# Mutating a minibinder against dimethylmenaquinone methyltransferase

Target, dimethylmenaquinone methyltransferase (possibly one domain of it): MTFQECAEIKEILLAKREELANRLERIKDNLIGGHSADSQEQAQELENAEVMDALGNETRLELSHIAQALQKIKDDTYGICVTCDEKIPVARLKAYPFAERCIRCATAEETKSAR

Starting binder, 70 residues: SLLRRKLREAANILGEVFKEAGVSEDDVKEMKKLIEKGKFDEAVKVIKERGLSKDLIPSVRFYYKYHLNN

Structure prediction before any mutation:
């Protein structure tokens, strides 16, 4: 992977990290701000909190994947297949930045599971 | 238009991913046409229906999410 190609992927990841961090702040504001003393409003707030908590968990998981990819870029290990140690093609990484395996090794993992 | 250019770029990048996965030339062409029309879910349906590598599905979906659906 060239320096330019890696920089493009890094920029996409950084932009998405900012977007998701802002989403988490909106979710936190929804959960923290405004527990009412009114019991009917509290019941609606609890139901909304359950939905927001699930969205927050999904968002935090995606942020964790982004953080792992950015750390690998920093360590010069990004885009190396964990199974065969070969470079993952840039087209695959542009399409799926969190890929840990080249498509051949990922397909082989599917075959093991399908039996 | 800008969207049409983005969709053509998506088709080219994902087409290379499909080729590297060993997808037949005819299936690559069909899925590229779907992607150029913005029909990403239909491309995923082709992957599922034809028993192609399921790892191609996140490539299609995350490309859309990260490059087209901000």
């Amino acid at each position: 992977m060239t320096f330019q190609e890696c920089a493009e992927i890094k920029e996409i990841l950084l932009a998405k990290r900012e977007e998701l961090a802002n989403r988490l702040e909106r979710i936190k504001d929804n959960l923290i701000g405004g527990h009412s003393a009114d019991s009917q409003e509290q019941a609606q707030e609890l139901e909304n909190a359950e939905v927001m908590d699930a969205l927050g968990n999904e968002t935090r998981l995606e942020l964790s994947h982004i953080a792992q990819a950015l750390q690998k870029i920093k360590d010069d290990t990004y885009g190396i297949c964990v199974t065969c140690d070969e470079k993952i093609p840039v087209a695959r990484l542009k399409a799926y930045p969190f890929a840990e395996r080249c498509i051949r090794c990922a397909t082989a993992e599917e075959t093991k599971s399908a039996r | 238009s800008l969207l049409r250019r983005k969709l053509r770029e998506a088709a080219n990048i994902l087409g290379e991913v499909f080729k590297e996965a060993g997808v037949s030339e005819d299936d690559v062409k069909e899925m590229k046409k779907l992607i150029e029309k913005g029909k990403f879910d239909e491309a995923v349906k082709v992957i599922k229906e034809r028993g192609l590598s399921k790892d191609l599905i996140p490539s299609v979906r995350f490309y859309y999410k990260y490059h087209l659906n901000n």

The site centers on target residues P89 to F98, a largely nonpolar stretch of helix and loop that also carries R92 and K94. It is flanked by target I12, K16 and E62, and by a helical patch of I103, A106, T107 and E110. The binder meets it with helix 1, helix 4 and the loop before helix 4.

Nothing here is measured: all structures and effects on binding are model predictions. Each variant mutates the binder and is compared with the working design, the best so far, which is initially the starting sequence.

## 1. E20V/F62V

E20V/F62V is expected to be a much weaker binder. Originally, E20 in helix 1 rests against target P89, and F62 in helix 4 against target Y96 and F98. The variant has no reliable bound structure. Valine may be too short at either position, but the two effects cannot be separated.

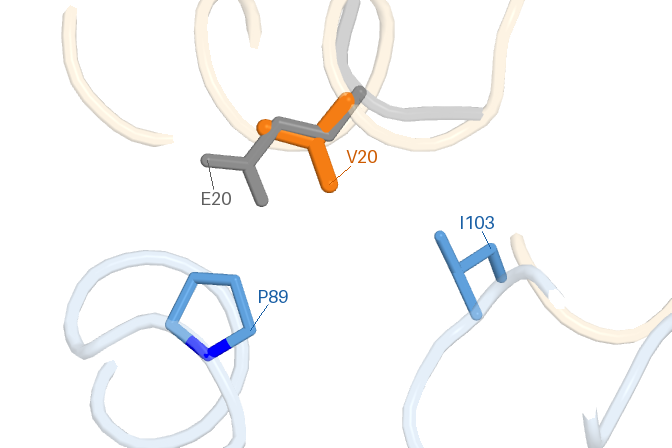
E20V overlaid on the earlier pose near target P89 and I103, with the old side chain gray, the new one orange and target residues blue. Only one of the repeated predictions is pictured each time, with dashes for its possible hydrogen bonds; a bond that most other predictions lack is treated as absent in the text.

## 2. S59W/H67I

S59W/H67I, both in helix 4, comes out far behind in the prediction. S59 only grazes target R92, A95 and Y96, while H67 contacts target I12 and hydrogen-bonds to the K94 backbone. The variant cannot be placed with confidence. Isoleucine cannot make that bond, and tryptophan may crowd the surface.

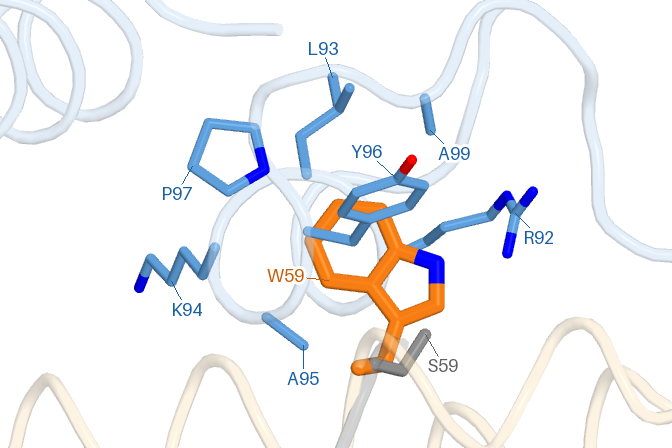
S59W overlaid on the earlier pose, near target R92, A95 and Y96.

## 3. I57E/Y63F

Predicted affinity is much lower for I57E/Y63F. In helix 4, I57 has no consistent target contact, whereas Y63 lies against target A95 and shares a backbone-to-backbone hydrogen bond with it. Phenylalanine could keep both interactions, so the contacts do not explain why the binding mode becomes uncertain. A charge at 57 might disturb the binder's own fold.

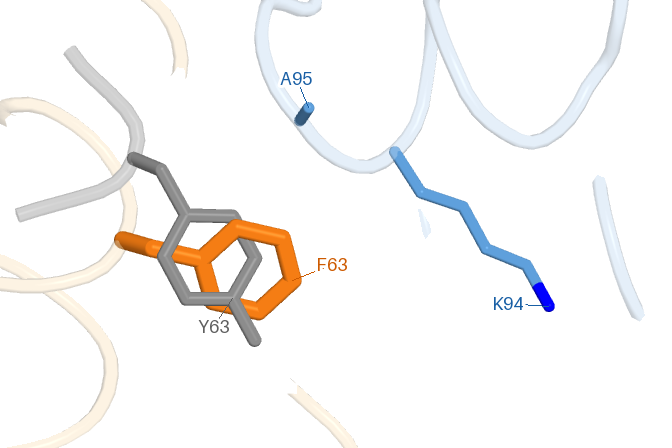
Y63F beside target K94 and A95.

## 4. F62W

F62W is predicted to be damaging. The indole keeps the contacts with target Y96 and F98 and adds A95 and P97. However, two hydrogen bonds to the target backbone disappear, from binder Y63 to A95 and from binder H67 to K94. The larger ring probably shifts helix 4, gaining local packing at its neighbors' expense.

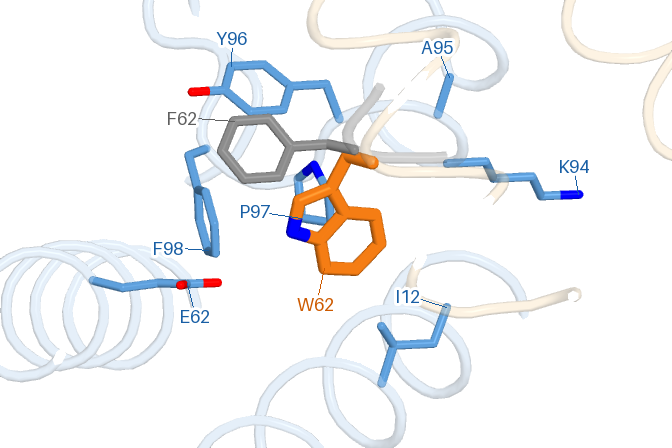
F62W among target A95, Y96, P97 and F98.

## 5. I13R

With I13R in helix 1, predicted affinity is far lower. Isoleucine sits against target A91 and K94, and with arginine no dependable complex emerges. A long, positive side chain plausibly suits neither the alanine's methyl group nor the lysine's like charge.

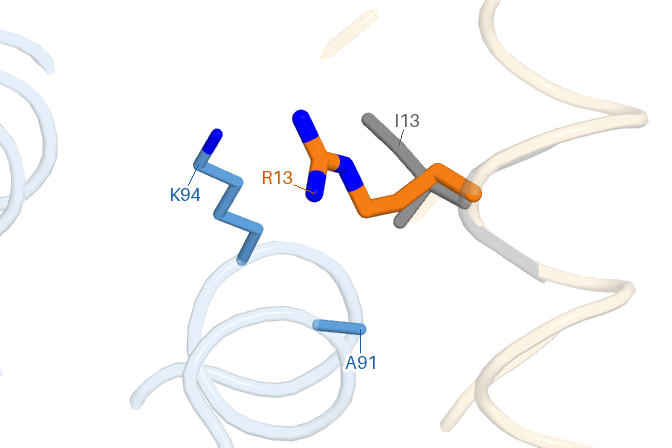
I13R superimposed on the earlier pose beside target A91 and K94.

## 6. I13V/S53T

I13V/S53T comes out ahead in the prediction. The smaller V13 keeps target A91 but loses K94 in this model. In the loop, T53 retains serine's hydrogen bonds to target T107 and E110 and adds packing against I103 and T107. Threonine's extra methyl group is a plausible source of the gain, although neither mutation is tested alone. Both enter the working design.

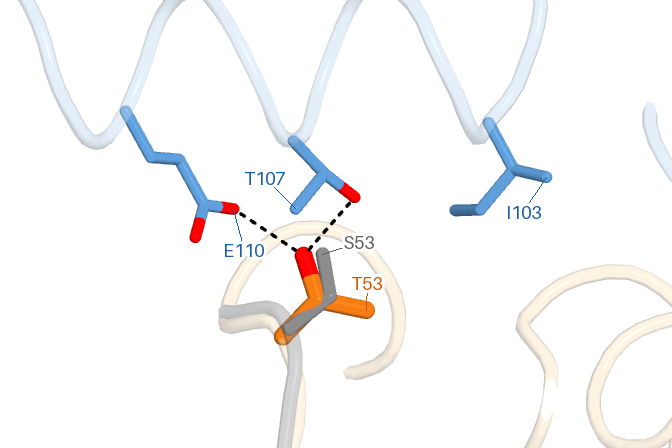
S53T with target I103, T107 and E110.

## 7. E20R

E20R is predicted to be severely damaging. Glutamate's contact with target P89 gives way to an unresolved binding mode. Target R92 is in the same region, so reversing the charge may introduce repulsion, although E20 shows no salt bridge.

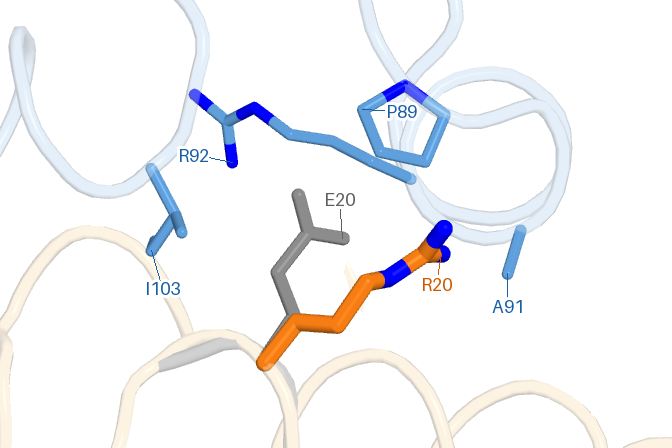
E20R overlaid on the earlier pose near target P89, A91, R92 and I103.

## 8. Y63R/K65E

The Y63R/K65E variant is expected to be a far weaker binder. In the working design, Y63 holds target A95, while K65 forms a salt bridge with target E62 and a backbone hydrogen bond to target K16. The variant's placement is uncertain. Glutamate at 65 would face a like charge, and arginine may fit poorly against A95, so either could contribute.

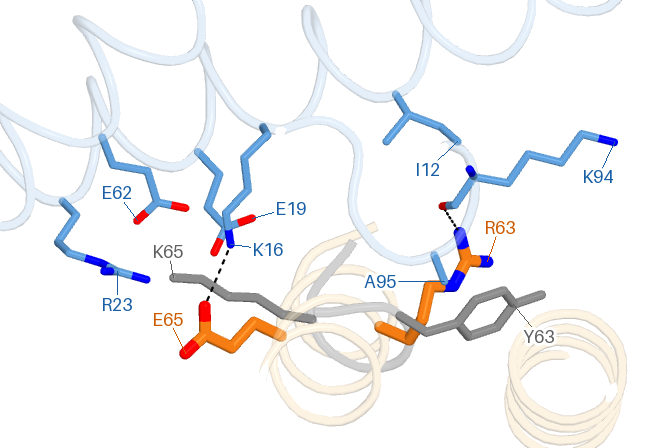
Y63R and K65E with target K16, R23, E62, K94 and A95.

## 9. E20L

E20L comes out behind in the prediction. Leucine still touches target P89, but binder V17 loses target R92, binder D55 loses target I103, and binder K65 loses its hydrogen bond to target K16. Covering the proline is apparently not enough, and glutamate may help set the binder's orientation.

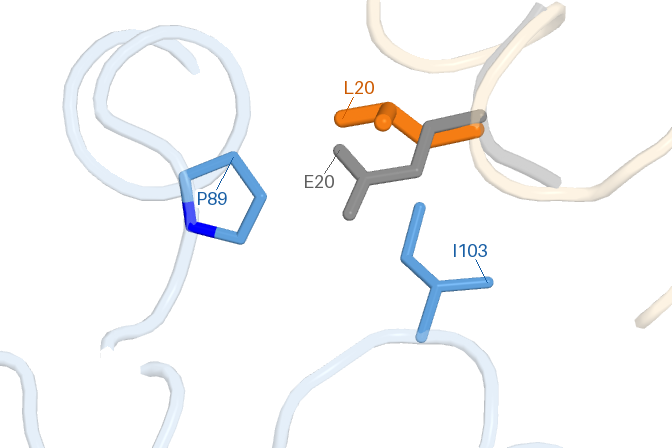
E20L next to target P89 and I103.

## 10. V13R/F62N

For V13R/F62N, predicted affinity is much lower. V13 had contacted target A91, and F62 the target's Y96 and F98 rings; no convincing arrangement replaces these. Arginine at 13 was already strongly disfavored alone, so the cost of a polar asparagine beside the rings remains unknown.

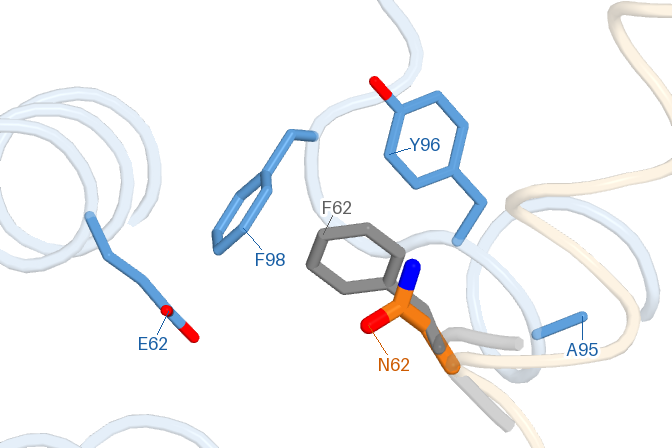
F62N superimposed on the earlier pose near target A95, Y96 and F98.

## 11. K54Y

K54Y, at the start of helix 4, is predicted to be highly damaging. Lysine lies against target E110 and hydrogen-bonds to it through the backbone. With tyrosine, the model settles on no clear complex. Since tyrosine has the same backbone, the lost positive charge or the ring's bulk is the likelier cause.

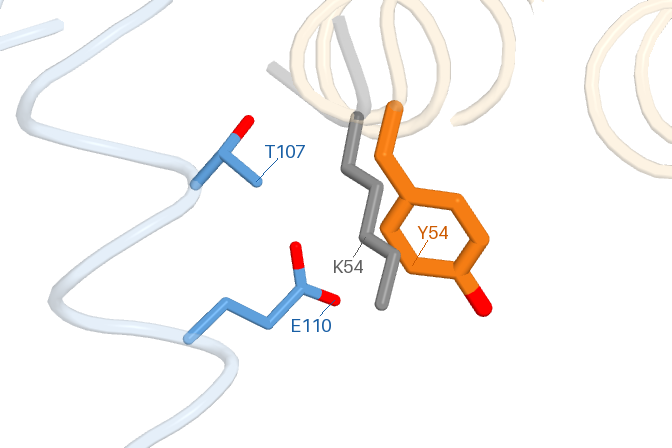
K54Y beside target T107 and E110.

## 12. V13N/F62M

V13N/F62M falls far behind in the prediction. It alters the nonpolar contacts with target A91 and with target Y96 and F98, and yields no trustworthy pose. Burying asparagine's amide could be costly, as could removing the ring at 62; this pair alone cannot distinguish them.

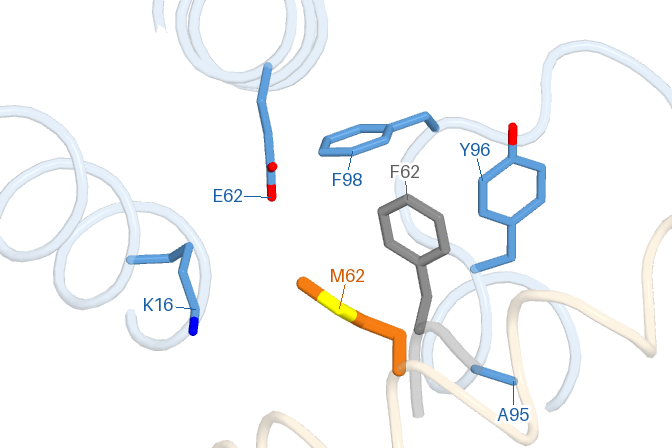
F62M overlaid on the earlier pose near target A95, Y96 and F98.

## 13. F62M

F62M alone is expected to give a stronger binder. Methionine meets target Y96 and F98 as phenylalanine did, while binder V17 loses target R92, so the contacts offer no clear explanation. The flexible thioether may fit the rings more comfortably. The result points to V13N as the liability in variant 12, and F62M joins the working design.

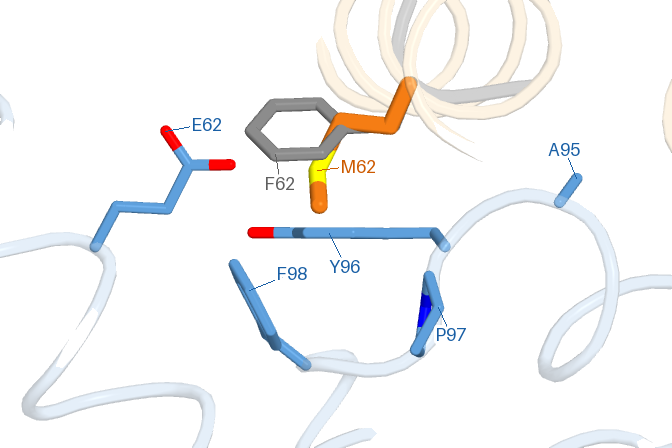
F62M with target Y96, P97 and F98.

## 14. Y66Q

Y66Q in helix 4 sharply lowers predicted affinity. Tyrosine nestles among target I12, K16, E62, I66 and F98 and hydrogen-bonds to E62. The variant cannot be positioned reliably. Glutamine can form hydrogen bonds, but probably lacks the reach and broad surface to fill this space.

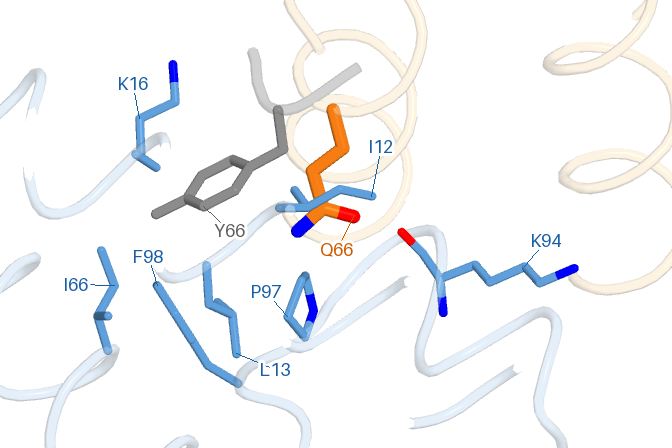
Y66Q laid over the earlier pose among target I12, K16, I66 and F98.

## 15. D55L/S59E

D55L/S59E is expected to be a much weaker binder. D55 in helix 4 forms a salt bridge with target R92, touches I103 and A106, and hydrogen-bonds through its backbone to E110. S59 only brushes the target. No credible complex results, perhaps because leucine fits poorly or glutamate puts a charge in a tight space.

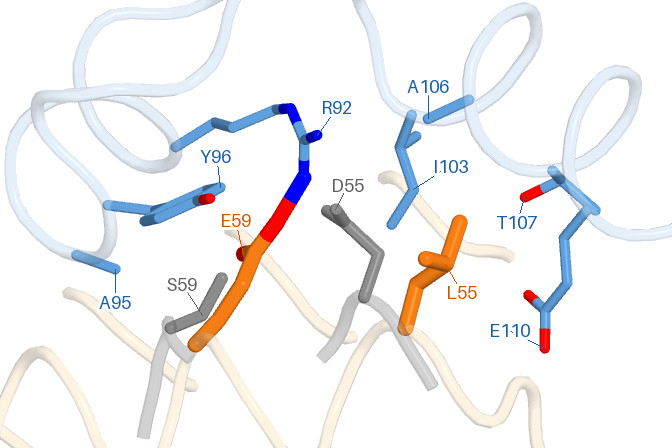
D55L and S59E with target R92, Y96, I103, A106 and E110.

## 16. D55V/N69P

D55V/N69P is predicted to be advantageous. V55 gives up the salt bridge to target R92 and settles against target A106, T107 and E110. N69, in the terminal loop, had skimmed target K16 and E19, and proline makes no lasting contact. Compact nonpolar packing, with one less negative charge near E110, may outweigh the salt bridge, though proline could also contribute. Both are carried forward.

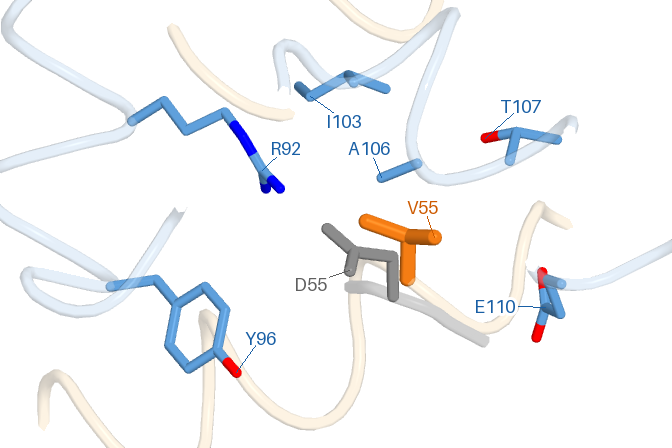
D55V with target R92, A106, T107 and E110.

## 17. E16F/E20L

The helix 1 pair E16F/E20L comes out far behind in the prediction. Binder E16 hardly reaches target A91, and E20 rests on target P89. The variant has no well-defined pose. E20L was already unfavorable, and removing a second acid near target R92 may compound the loss.

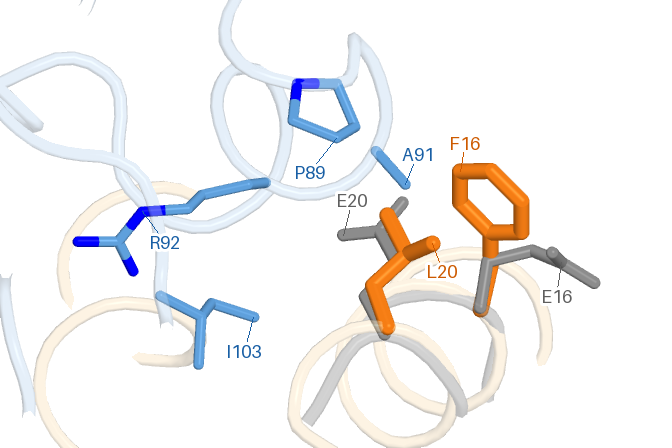
E16F and E20L overlaid on the earlier pose near target P89, A91 and R92.

## 18. E20R/M62G

Predicted affinity is far lower with E20R/M62G. The contacts with target P89, Y96 and F98 give way to an uncertain placement. E20R was very costly alone, and glycine may add to this by leaving the aromatic rings uncovered and loosening helix 4.

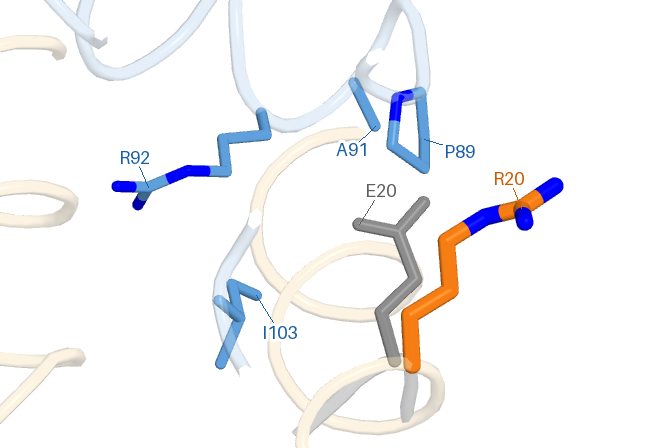
E20R superimposed on the earlier pose beside target P89, R92 and I103.

## 19. S59T

S59T is predicted to be tolerated, with essentially no change. Like serine, threonine only grazes target R92, A95 and Y96. Binder V55 gains a contact with target I103, without evident benefit. The working design keeps S59.

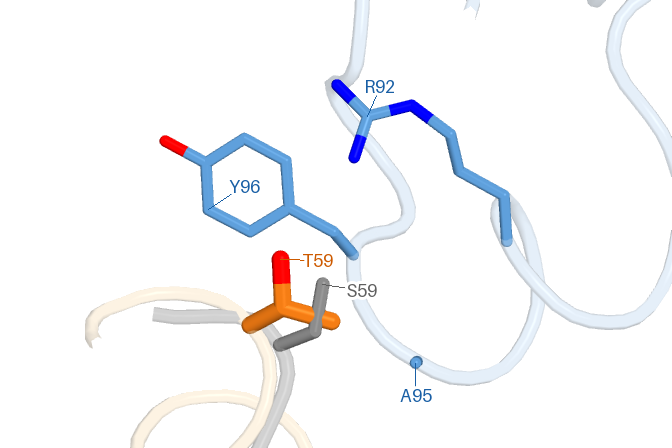
S59T near target R92, A95 and Y96.

## The final design

The best design is variant 16, which carries I13V/S53T/D55V/F62M/N69P. It is expected to be a much stronger binder than the starting design, and its interface is modelled with confidence.

Final sequence: SLLRRKLREAANVLGEVFKEAGVSEDDVKEMKKLIEKGKFDEAVKVIKERGLTKVLIPSVRMYYKYHLPN

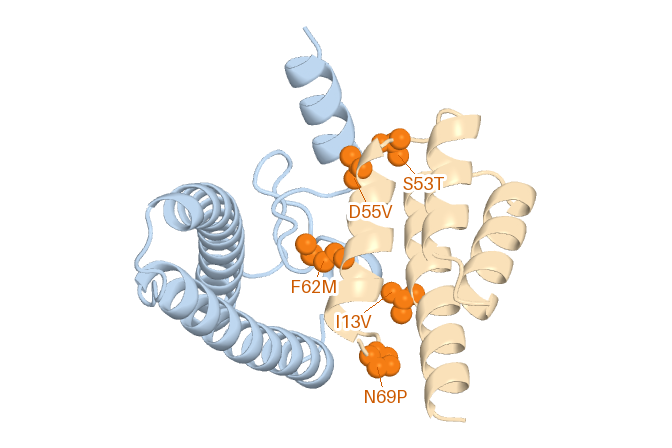
The final complex, with the target pale blue, the binder pale orange and side chains that differ from the start as orange spheres.

## What this target wants from a binder

Along helix 4, the predictions favor tyrosine at 66, packed among target I12, K16 and F98 and hydrogen-bonded to E62. At binder position 62, against target Y96 and F98, they prefer methionine to phenylalanine, and phenylalanine to tryptophan. Binder Y63 and H67 bond to the target backbone, and K65 pairs with target E62. These three look worth keeping, though each was changed only alongside another mutation.

Against the target helix bearing T107 and E110, the favored residues are threonine at 53, lysine at 54 and valine at 55, with the support for T53 and V55 coming from paired mutations. Position 59 accepts a small serine or threonine. In helix 1, the predictions favor a compact nonpolar residue at 13 against target A91 and glutamate at 20 by target P89. Binder V17 and A21, never varied, add packing on target A91 and I103.

The predictions argue against arginine or asparagine at 13, arginine or leucine at 20, tyrosine at 54 and glutamine at 66. They also disfavor extra bulk at 62, where added contacts come with the loss of neighboring hydrogen bonds.